Fitting a nanobody to a strand and helix on glutaredoxin

The chemical problem here is a mixed surface. On the glutaredoxin from Desulforhopalus singaporensis, a strand bearing aromatic side chains lies beside helices rich in charged ones, so a binder must cover greasy patches without stranding polar groups. The structures and binding effects below are all computed, and experiments would be needed to confirm them.

Target: MAGSYPQIKLYAVSTCSHCRALMEFLQQNRLPFEFVYVDELLGEERRDTIKKVKQVNKRCSFPTTVIGEAVVVGFKEDELKEVLGI

Starting nanobody: DVQLVESGGGLVNPGGSLRLSCAASGRTFSEYVFGWFRQAPGKEREFVVAIFRDGFTKDAVSLEGRFTISRDNAKNTVYLQINSLRPEDTAVYYCASRRRLSIILGGRPEDFDYWGQGTLVTVSS

Predicted starting complex, target first:
């Protein structure tokens, strides 16, 4: 049902073309998401956010997309479609 | 600091189009995220669309792509193109800016630091 739609959280870097492409993919599919440009965070908030990314992606690479309990590392369109059911 | 001044509001017919302008003055224009919000009578201020430093744009899903933001760095101006206007689009439209962005959950007013005074758009019924 519509109310069971998983939350999408994207960890990105503002200079990353793959991050840009993933964000455009989500927007073209009219999927609500939240995101953060990690490189634009400061001080403790940046450090804490990097720790969160490493907890789900040891390489701390971008983009890293958390969809409910699933994690997709990189812009993997086929994997994203499968996880999102689209 | 940046100062924002909106213009281009007015009375329009349903189905029409309108382009709003937001002139930004002050410090470096290219360092800011810009957004548009609107506030209809008796309602809370609502996110419409934002444009980020890298040119990425994000609109409110509920507005179905009828609102397009753009920026002209040479003129230090941000634009809002509104298409297929409906009576429910009647609102005061606000330009807003922020130098940095952490997380946007549908574009909250609290995420933006600087605001214009607003420009009224009225769509006749």
């Amino acid at each position: 049902m519509a109310g069971s739609y998983p939350q999408i959280k994207l960890y990105a870097v503002s200079t990353c073309s793959h991050c840009r492409a993933l964000m455009e993919f989500l927007q073209q599919n009219r999927l609500p998401f939240e995101f953060v440009y990690v490189d634009e965070l400061l001080g403790e908030e940046r450090r804490d956010t990097i720790k969160k990314v490493k907890q789900v992606n040891k390489r701390c690479s971008f983009p890293t997309t958390v969809i409910g309990e699933a994690v997709v590392v990189g812009f993997k369109e086929d994997e994203l479609k499968e996880v999102l059911g689209i | 600091d940046v100062q924002l001044v909106e213009s281009g509001g007015g009375l329009v017919n349903p189905g029409g189009s309108l382009r709003l302008s937001c002139a930004a003055s002050g410090r470096t224009f290219s360092e800011y995220v810009f957004g548009w919000f609107r506030q209809a009578p008796g309602k809370e201020r609502e996110f419409v669309v934002a444009i980020f430093r890298d040119g990425f744009t994000k609109d409110a899903v509920s507005l179905e792509g009828r609102f397009t933001i753009s920026r002209d760095n040479a003129k230090n101006t941000v634009y809002l193109q509104i298409n297929s206007l409906r009576p429910e689009d009647t609102a005061v439209y606000y330009c807003a800016s922020r130098r940095r962005l952490s997380i946007i959950l549908g574009g909250r007013p609290e995420d933006f630091d600087y605001w214009g005074q607003g420009t009224l758009v009225t769509v006749s019924s």

Numbering runs sequentially along each chain, not by an antibody scheme. Residues mentioned below 50 are the target's, and those above 50 are the binder's. Positions 52 to 59 lie in CDR2, and 100 to 112 in CDR3.

The first mutant is I104->A, at a residue that grazes target E34 and F35. Computed binding is essentially unchanged. Alanine packs against F35, suggesting that isoleucine's extra bulk adds little. The starting design remains the running best.

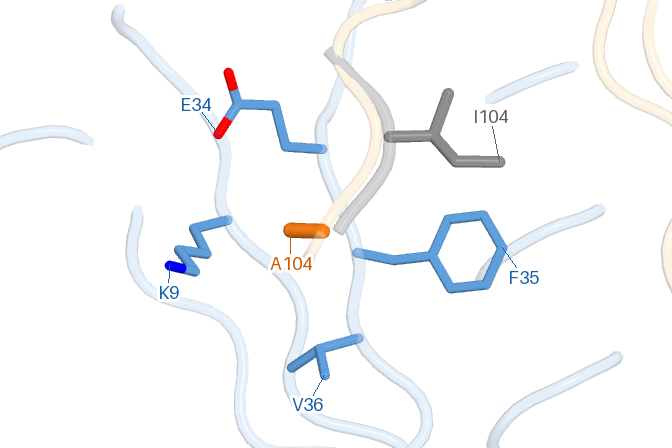
I104->A near target E34 and F35, with the old side chain gray, the new one orange and target residues blue. Here and below, any dashes link polar atoms that lie close in one sampled model; a bond that most other predictions lack is treated as absent in the text.

Next come R53->Y, F56->W and R100->W. R53 forms a salt bridge with E40, F56 lies against R20, M23, Q27 and F35, and R100 touches L42. The predicted effect is strongly negative, and the set is dropped. No reliable pose emerges, so lost charge and added bulk are both suspects.

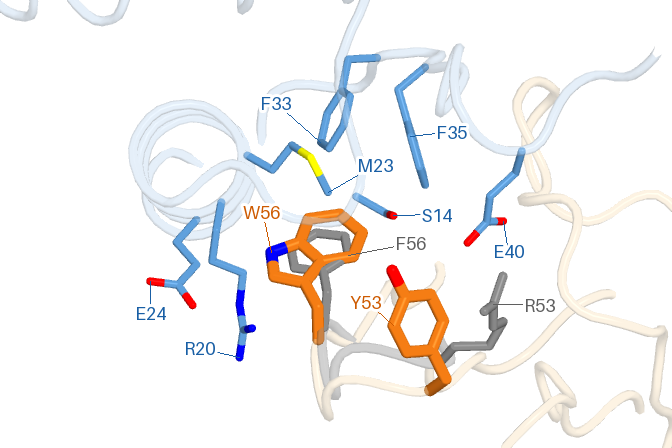
F56->W and R53->Y overlaid on the earlier pose, with target R20, M23, F35 and E40.

F56->L alone changes the ring bridging the target's helix and strand. It is expected to reduce affinity and is rejected. The placement becomes uncertain, but leucine is also hydrophobic, so phenylalanine's size and flat shape probably matter.

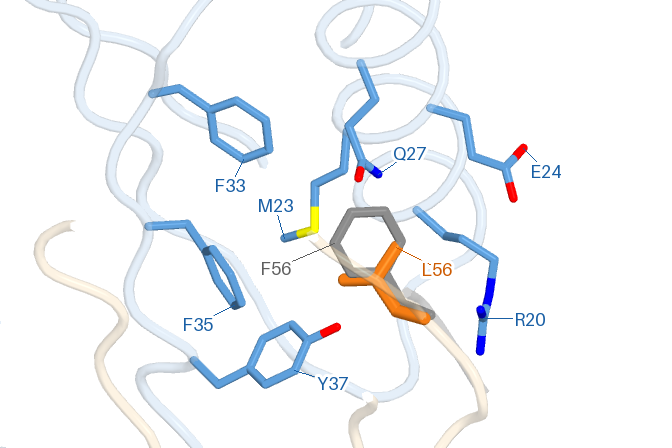
F56->L beside target R20, M23, Q27 and F35.

F52->M, F56->I and I104->P alter three residues that touch F35. Computed binding goes down sharply, leaving no trustworthy pose, and none is retained. Removing two rings may strip the aromatic patch of its partners, though proline could also distort CDR3.

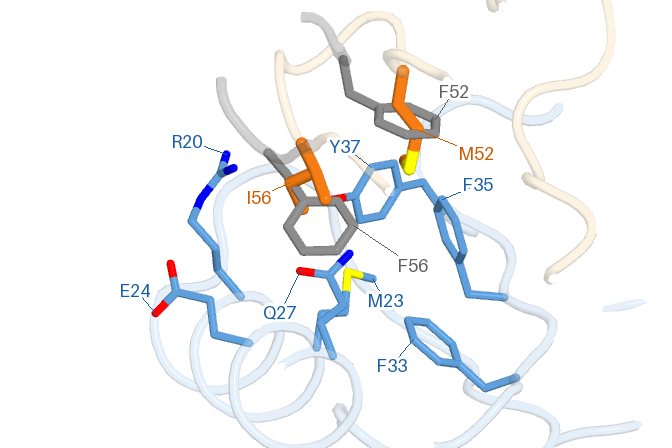
F56->I and F52->M around target M23, F35 and Y37.

G55->W and I104->F put rings where the binder only brushes R20 and the E34/F35 stretch. This mutant is less likely to bind, by the model, and is set aside. Its pose is unresolved; one possibility is that CDR2 needs glycine's flexibility.

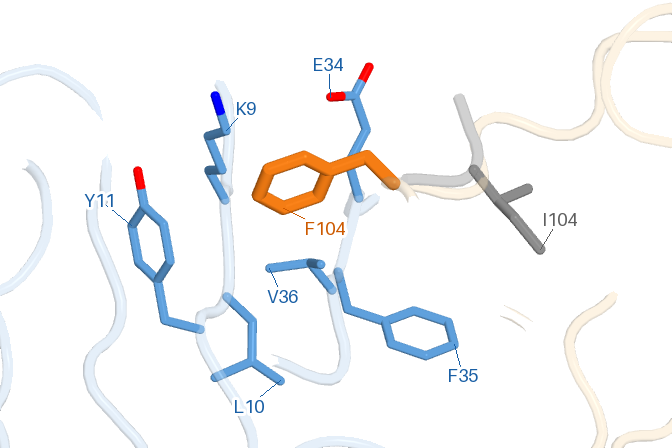
I104->F near target E34, F35 and V36.

S102->A, I103->K and L105->I follow. S102 skims V36, Y37, L41 and E45, while I103 rests on V36 and L105 on E34. The trio is expected to enhance affinity and becomes the running best. A102 makes a backbone-to-backbone hydrogen bond with Y37 and packs against E40 and L41. K103 keeps V36 and adds a salt bridge to E45, while I105 stays on E34. Either the backbone pairing or the charge pairing could be responsible.

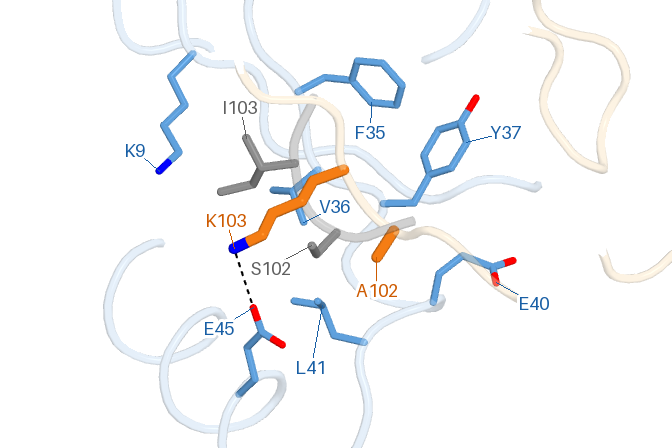
S102->A and I103->K among target V36, Y37, L41 and E45.

The next mutant combines F56->M, K58->E, D59->S and R100->K. Besides the F56 contacts, these positions supply K58's packing and hydrogen bond to the F33 backbone, D59's salt bridge to R30, and R100's light touch on D39 and E40. Computed binding goes down steeply, so all are discarded. Without a credible pose, the damage cannot be apportioned.

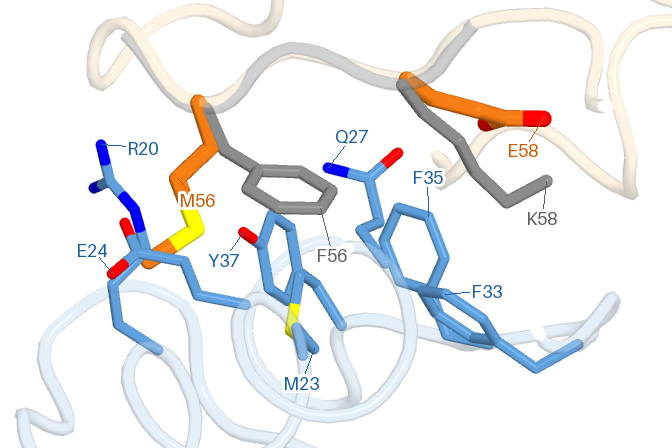
F56->M and K58->E overlaid on the earlier pose, with target M23, Q27, F33 and F35.

F56->L returns with R100->K, K103->M and G106->N. K103 pairs with E45, and G106 has no lasting target contact. The predicted effect is strongly negative, and the running best stands. The model finds no dependable arrangement, as with F56->L alone, though the other mutations may contribute.

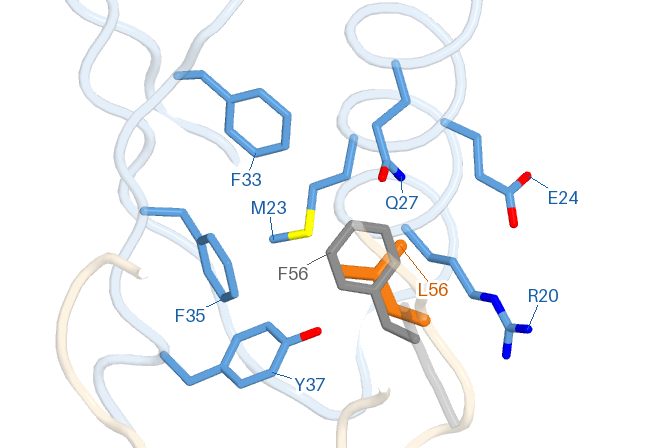
F56->L amid target R20, M23, E24 and F35.

A102->R and K103->F replace the residues bonded to Y37 and E45, while F112->M changes one with no steady contact. The mutant is less likely to bind, by the model, and is not kept. R102 loses the backbone bond and only grazes E40 and L41, and F103 keeps V36 without the salt bridge. Arginine may be too large to let the backbones meet.

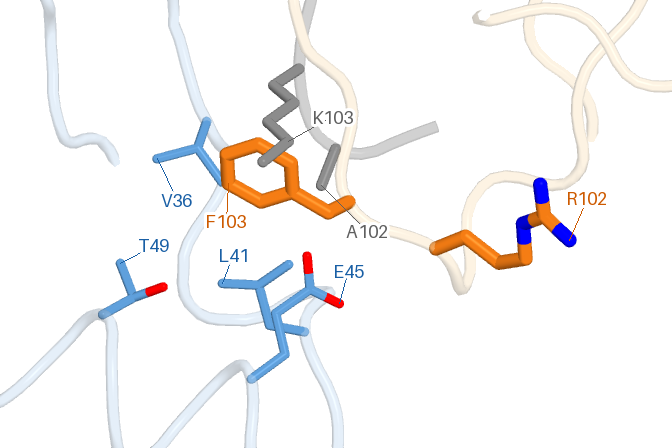
K103->F and A102->R near target V36, L41 and E45, with the old binder overlaid on the new pose.

F52->L, G55->L and F56->M change both rings on F35 and the glycine near R20. They are expected to reduce affinity greatly and are abandoned. No convincing pose remains, consistent with aliphatic chains substituting poorly for these rings.

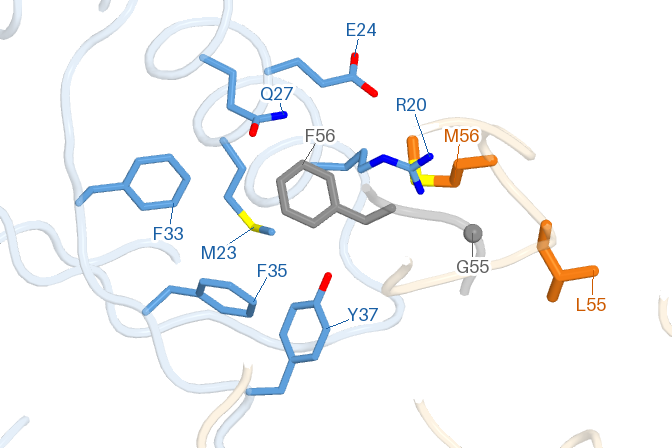
F56->M and G55->L overlaid on the earlier pose, with target R20, M23 and F35.

I104->W revisits the light contact with E34 and F35. Computed binding goes up, giving a new running best. W104 packs on F35 and forms a backbone-to-backbone hydrogen bond with it, while K58 gives up its F35 contact and its bond to F33. The indole plausibly settles CDR3 against the strand. Since alanine was neutral and phenylalanine was never tried alone, this is no general rule about size.

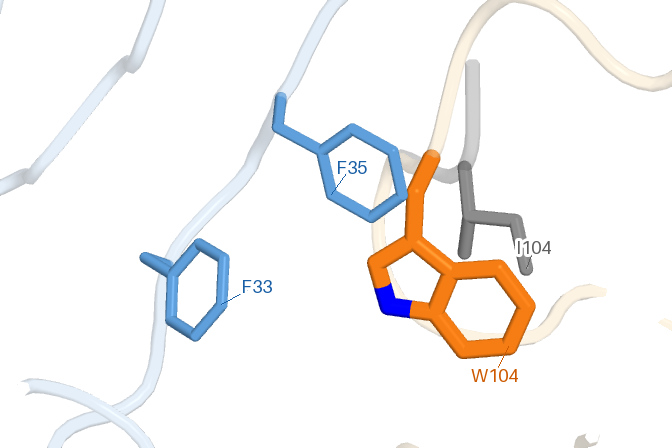
I104->W beside target F33 and F35.

D54->E lengthens a residue that has a salt bridge and backbone hydrogen bond to R20, plus a hydrogen bond to Y37. The predicted effect is about neutral, so aspartate stays. E54 keeps only the backbone bond and approaches the like-charged E40, which suggests the side-chain bonds are dispensable.

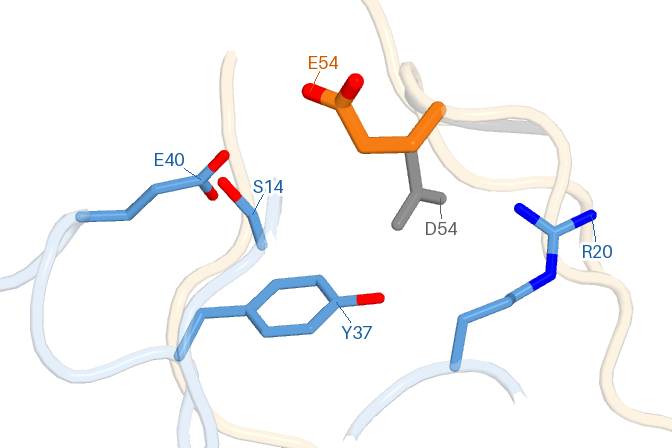
D54->E among target S14, R20, Y37 and E40.

D59->W and I105->R come next. D59 pairs with R30 and bonds to Q27 through the backbone, and I105 rests on E34. This mutant is more likely to bind, by the model, and is carried forward. W59 keeps the backbone bond and trades the salt bridge for packing on Q27. R105 packs on E34 without a salt bridge, although its charge may suit that acidic neighbor. Neither mutation can be credited separately.

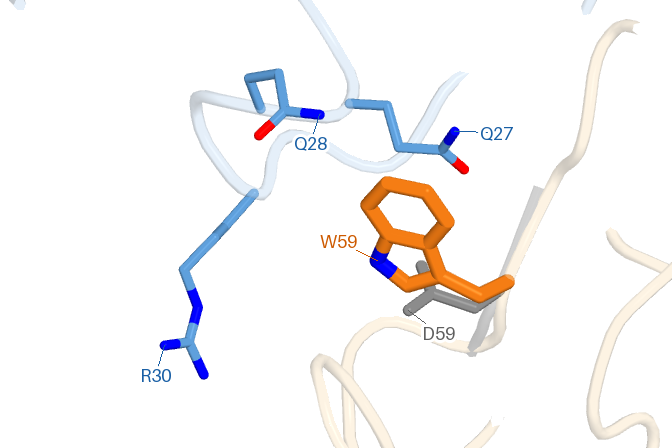
D59->W near target Q27, Q28 and R30.

D54->V and K58->L accompany the reversion W59->D. D54 bonds to R20 and Y37, K58 bonds to Q27 and touches F33, and W59 lies on Q27. The predicted effect is positive, and all three are adopted. V54 merely brushes S14, R20 and Y37, L58 packs on Q27 and F33, and D59 regains R30. Shedding charges that are costly to bury may help, but the contacts give no clear explanation.

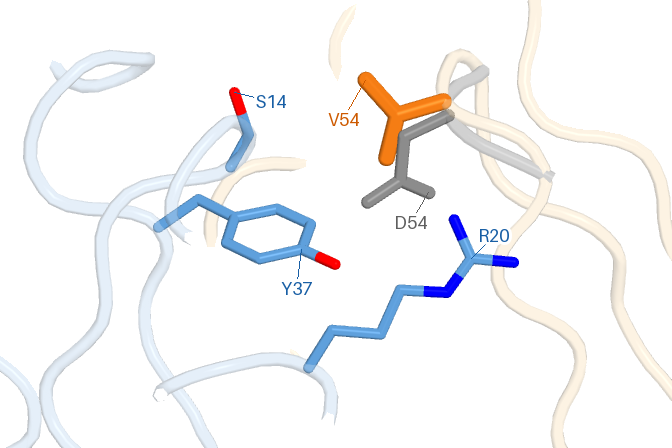
D54->V near target S14, R20 and Y37.

Then come V54->L, L58->Y, K103->M and R105->H. V54 is loosely engaged, L58 covers Q27 and F33, K103 pairs with E45, and R105 touches E34. Together they are expected to enhance affinity, and this becomes the running best. L54 reaches T15 and restores the backbone bond to R20, while Y58 keeps the packing and adds a hydrogen bond to the F33 backbone. M103 still covers V36, L41 and E45, and H105 stays on E34. Better packing overall apparently outweighs the lost salt bridge.

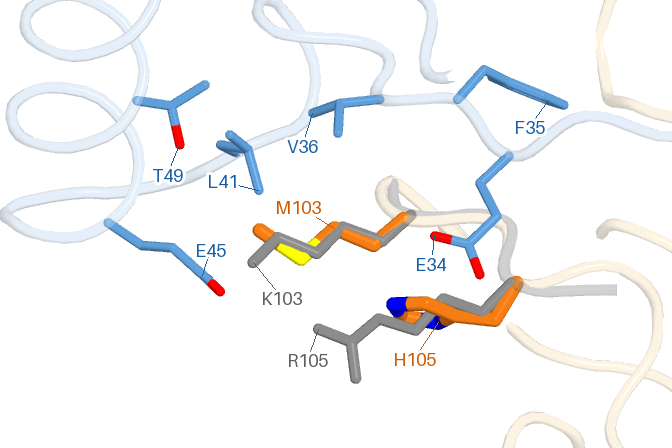
K103->M and R105->H along target E34, V36, L41 and E45.

R53->S, L54->F and A102->G alter the partners of E40, T15 and Y37, respectively. Computed binding goes down heavily, and the mutant is rejected. S53 makes no lasting contact, F54 loses T15, and G102 loses the Y37 backbone bond, while M103 slips off L41 and E45. R100 takes over the E40 salt bridge, evidently without compensating. Glycine may leave CDR3 too loose.

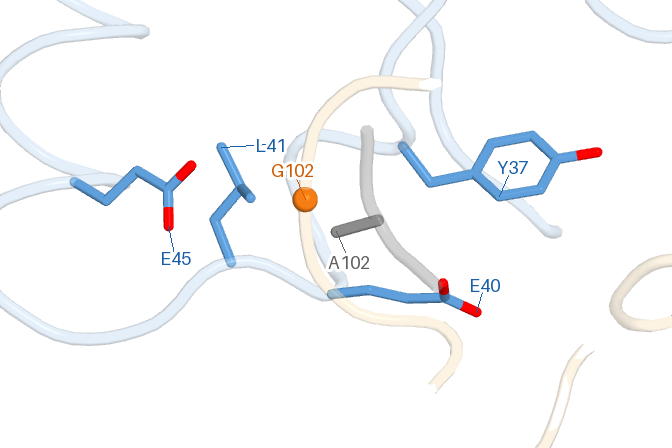
A102->G near target Y37, E40, L41 and E45.

F56->G removes a ring touching six target residues, and M103->K changes the side chain on V36, L41 and E45. By the model, this mutant is far less likely to bind, so neither is kept. The pose shifts, leaving G56 just grazing S14 and Y37 and costing Y58 its bond to the F33 backbone. K103 regains the salt bridge and was tolerated earlier, so the missing ring is the likelier cause.

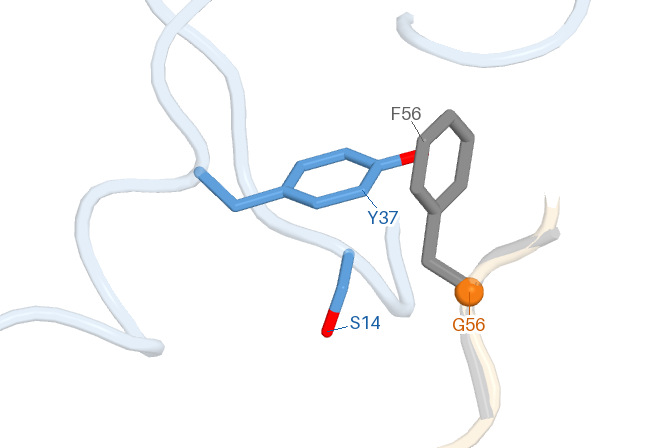
F56->G with target S14 and Y37, the old binder overlaid on the new pose.

G55->L, Y58->G and A102->Y change the glycine near R20, the ring on Q27 and F33, and the alanine paired with Y37. The predicted effect is strongly negative, and they are discarded. No pose is reliable, though lost packing at 58 and crowding at 55 or 102 are plausible.

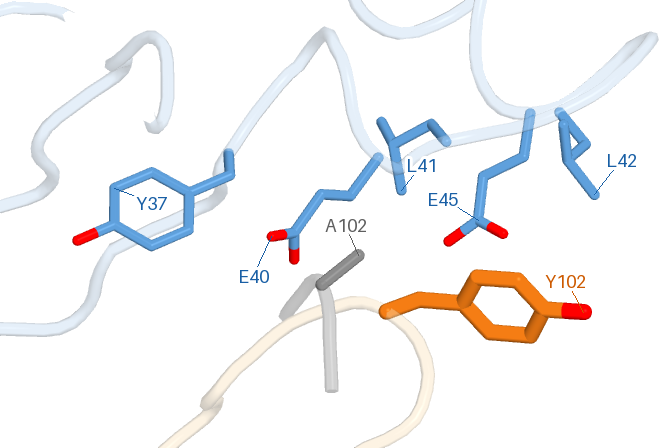
A102->Y near target Y37, E40, L41 and E45.

The overall best carries D54->L, K58->Y, S102->A, I103->M, I104->W and L105->H relative to the start. It is predicted to bind far better, with a confidently modelled interface.

Final sequence: DVQLVESGGGLVNPGGSLRLSCAASGRTFSEYVFGWFRQAPGKEREFVVAIFRLGFTYDAVSLEGRFTISRDNAKNTVYLQINSLRPEDTAVYYCASRRRLAMWHGGRPEDFDYWGQGTLVTVSS

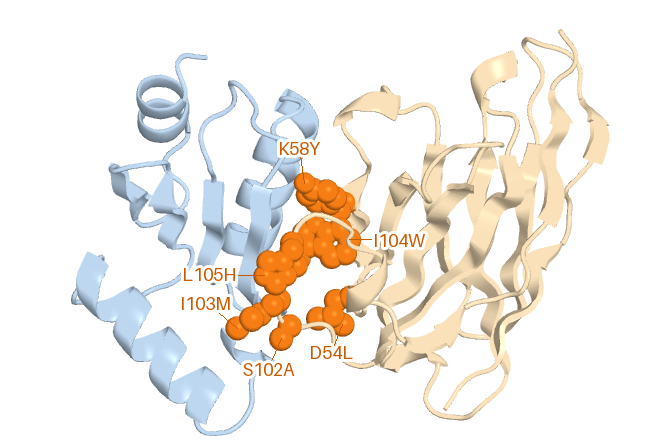
The final complex, with the target pale blue, the binder pale orange and side chains that differ from the start as orange spheres.

For this target, the predictions favor aromatic cover of the strand and backbone pairing along its edge. Keep F56 between the helix and F35, F52 on F35 and Y37, and R53 opposite E40. In CDR3, they favor a small alanine at 102 and tryptophan at 104, whose backbones bond to Y37 and F35. Leucine at 54, tyrosine at 58 and a long, flexible chain at 103 complete the packing, though their evidence comes from combined mutations, and 105 accepts varied side chains against E34. Avoid replacing F56. With less certainty, also avoid bulk at 55, glycine or large residues at 102, and trading packing for salt bridges.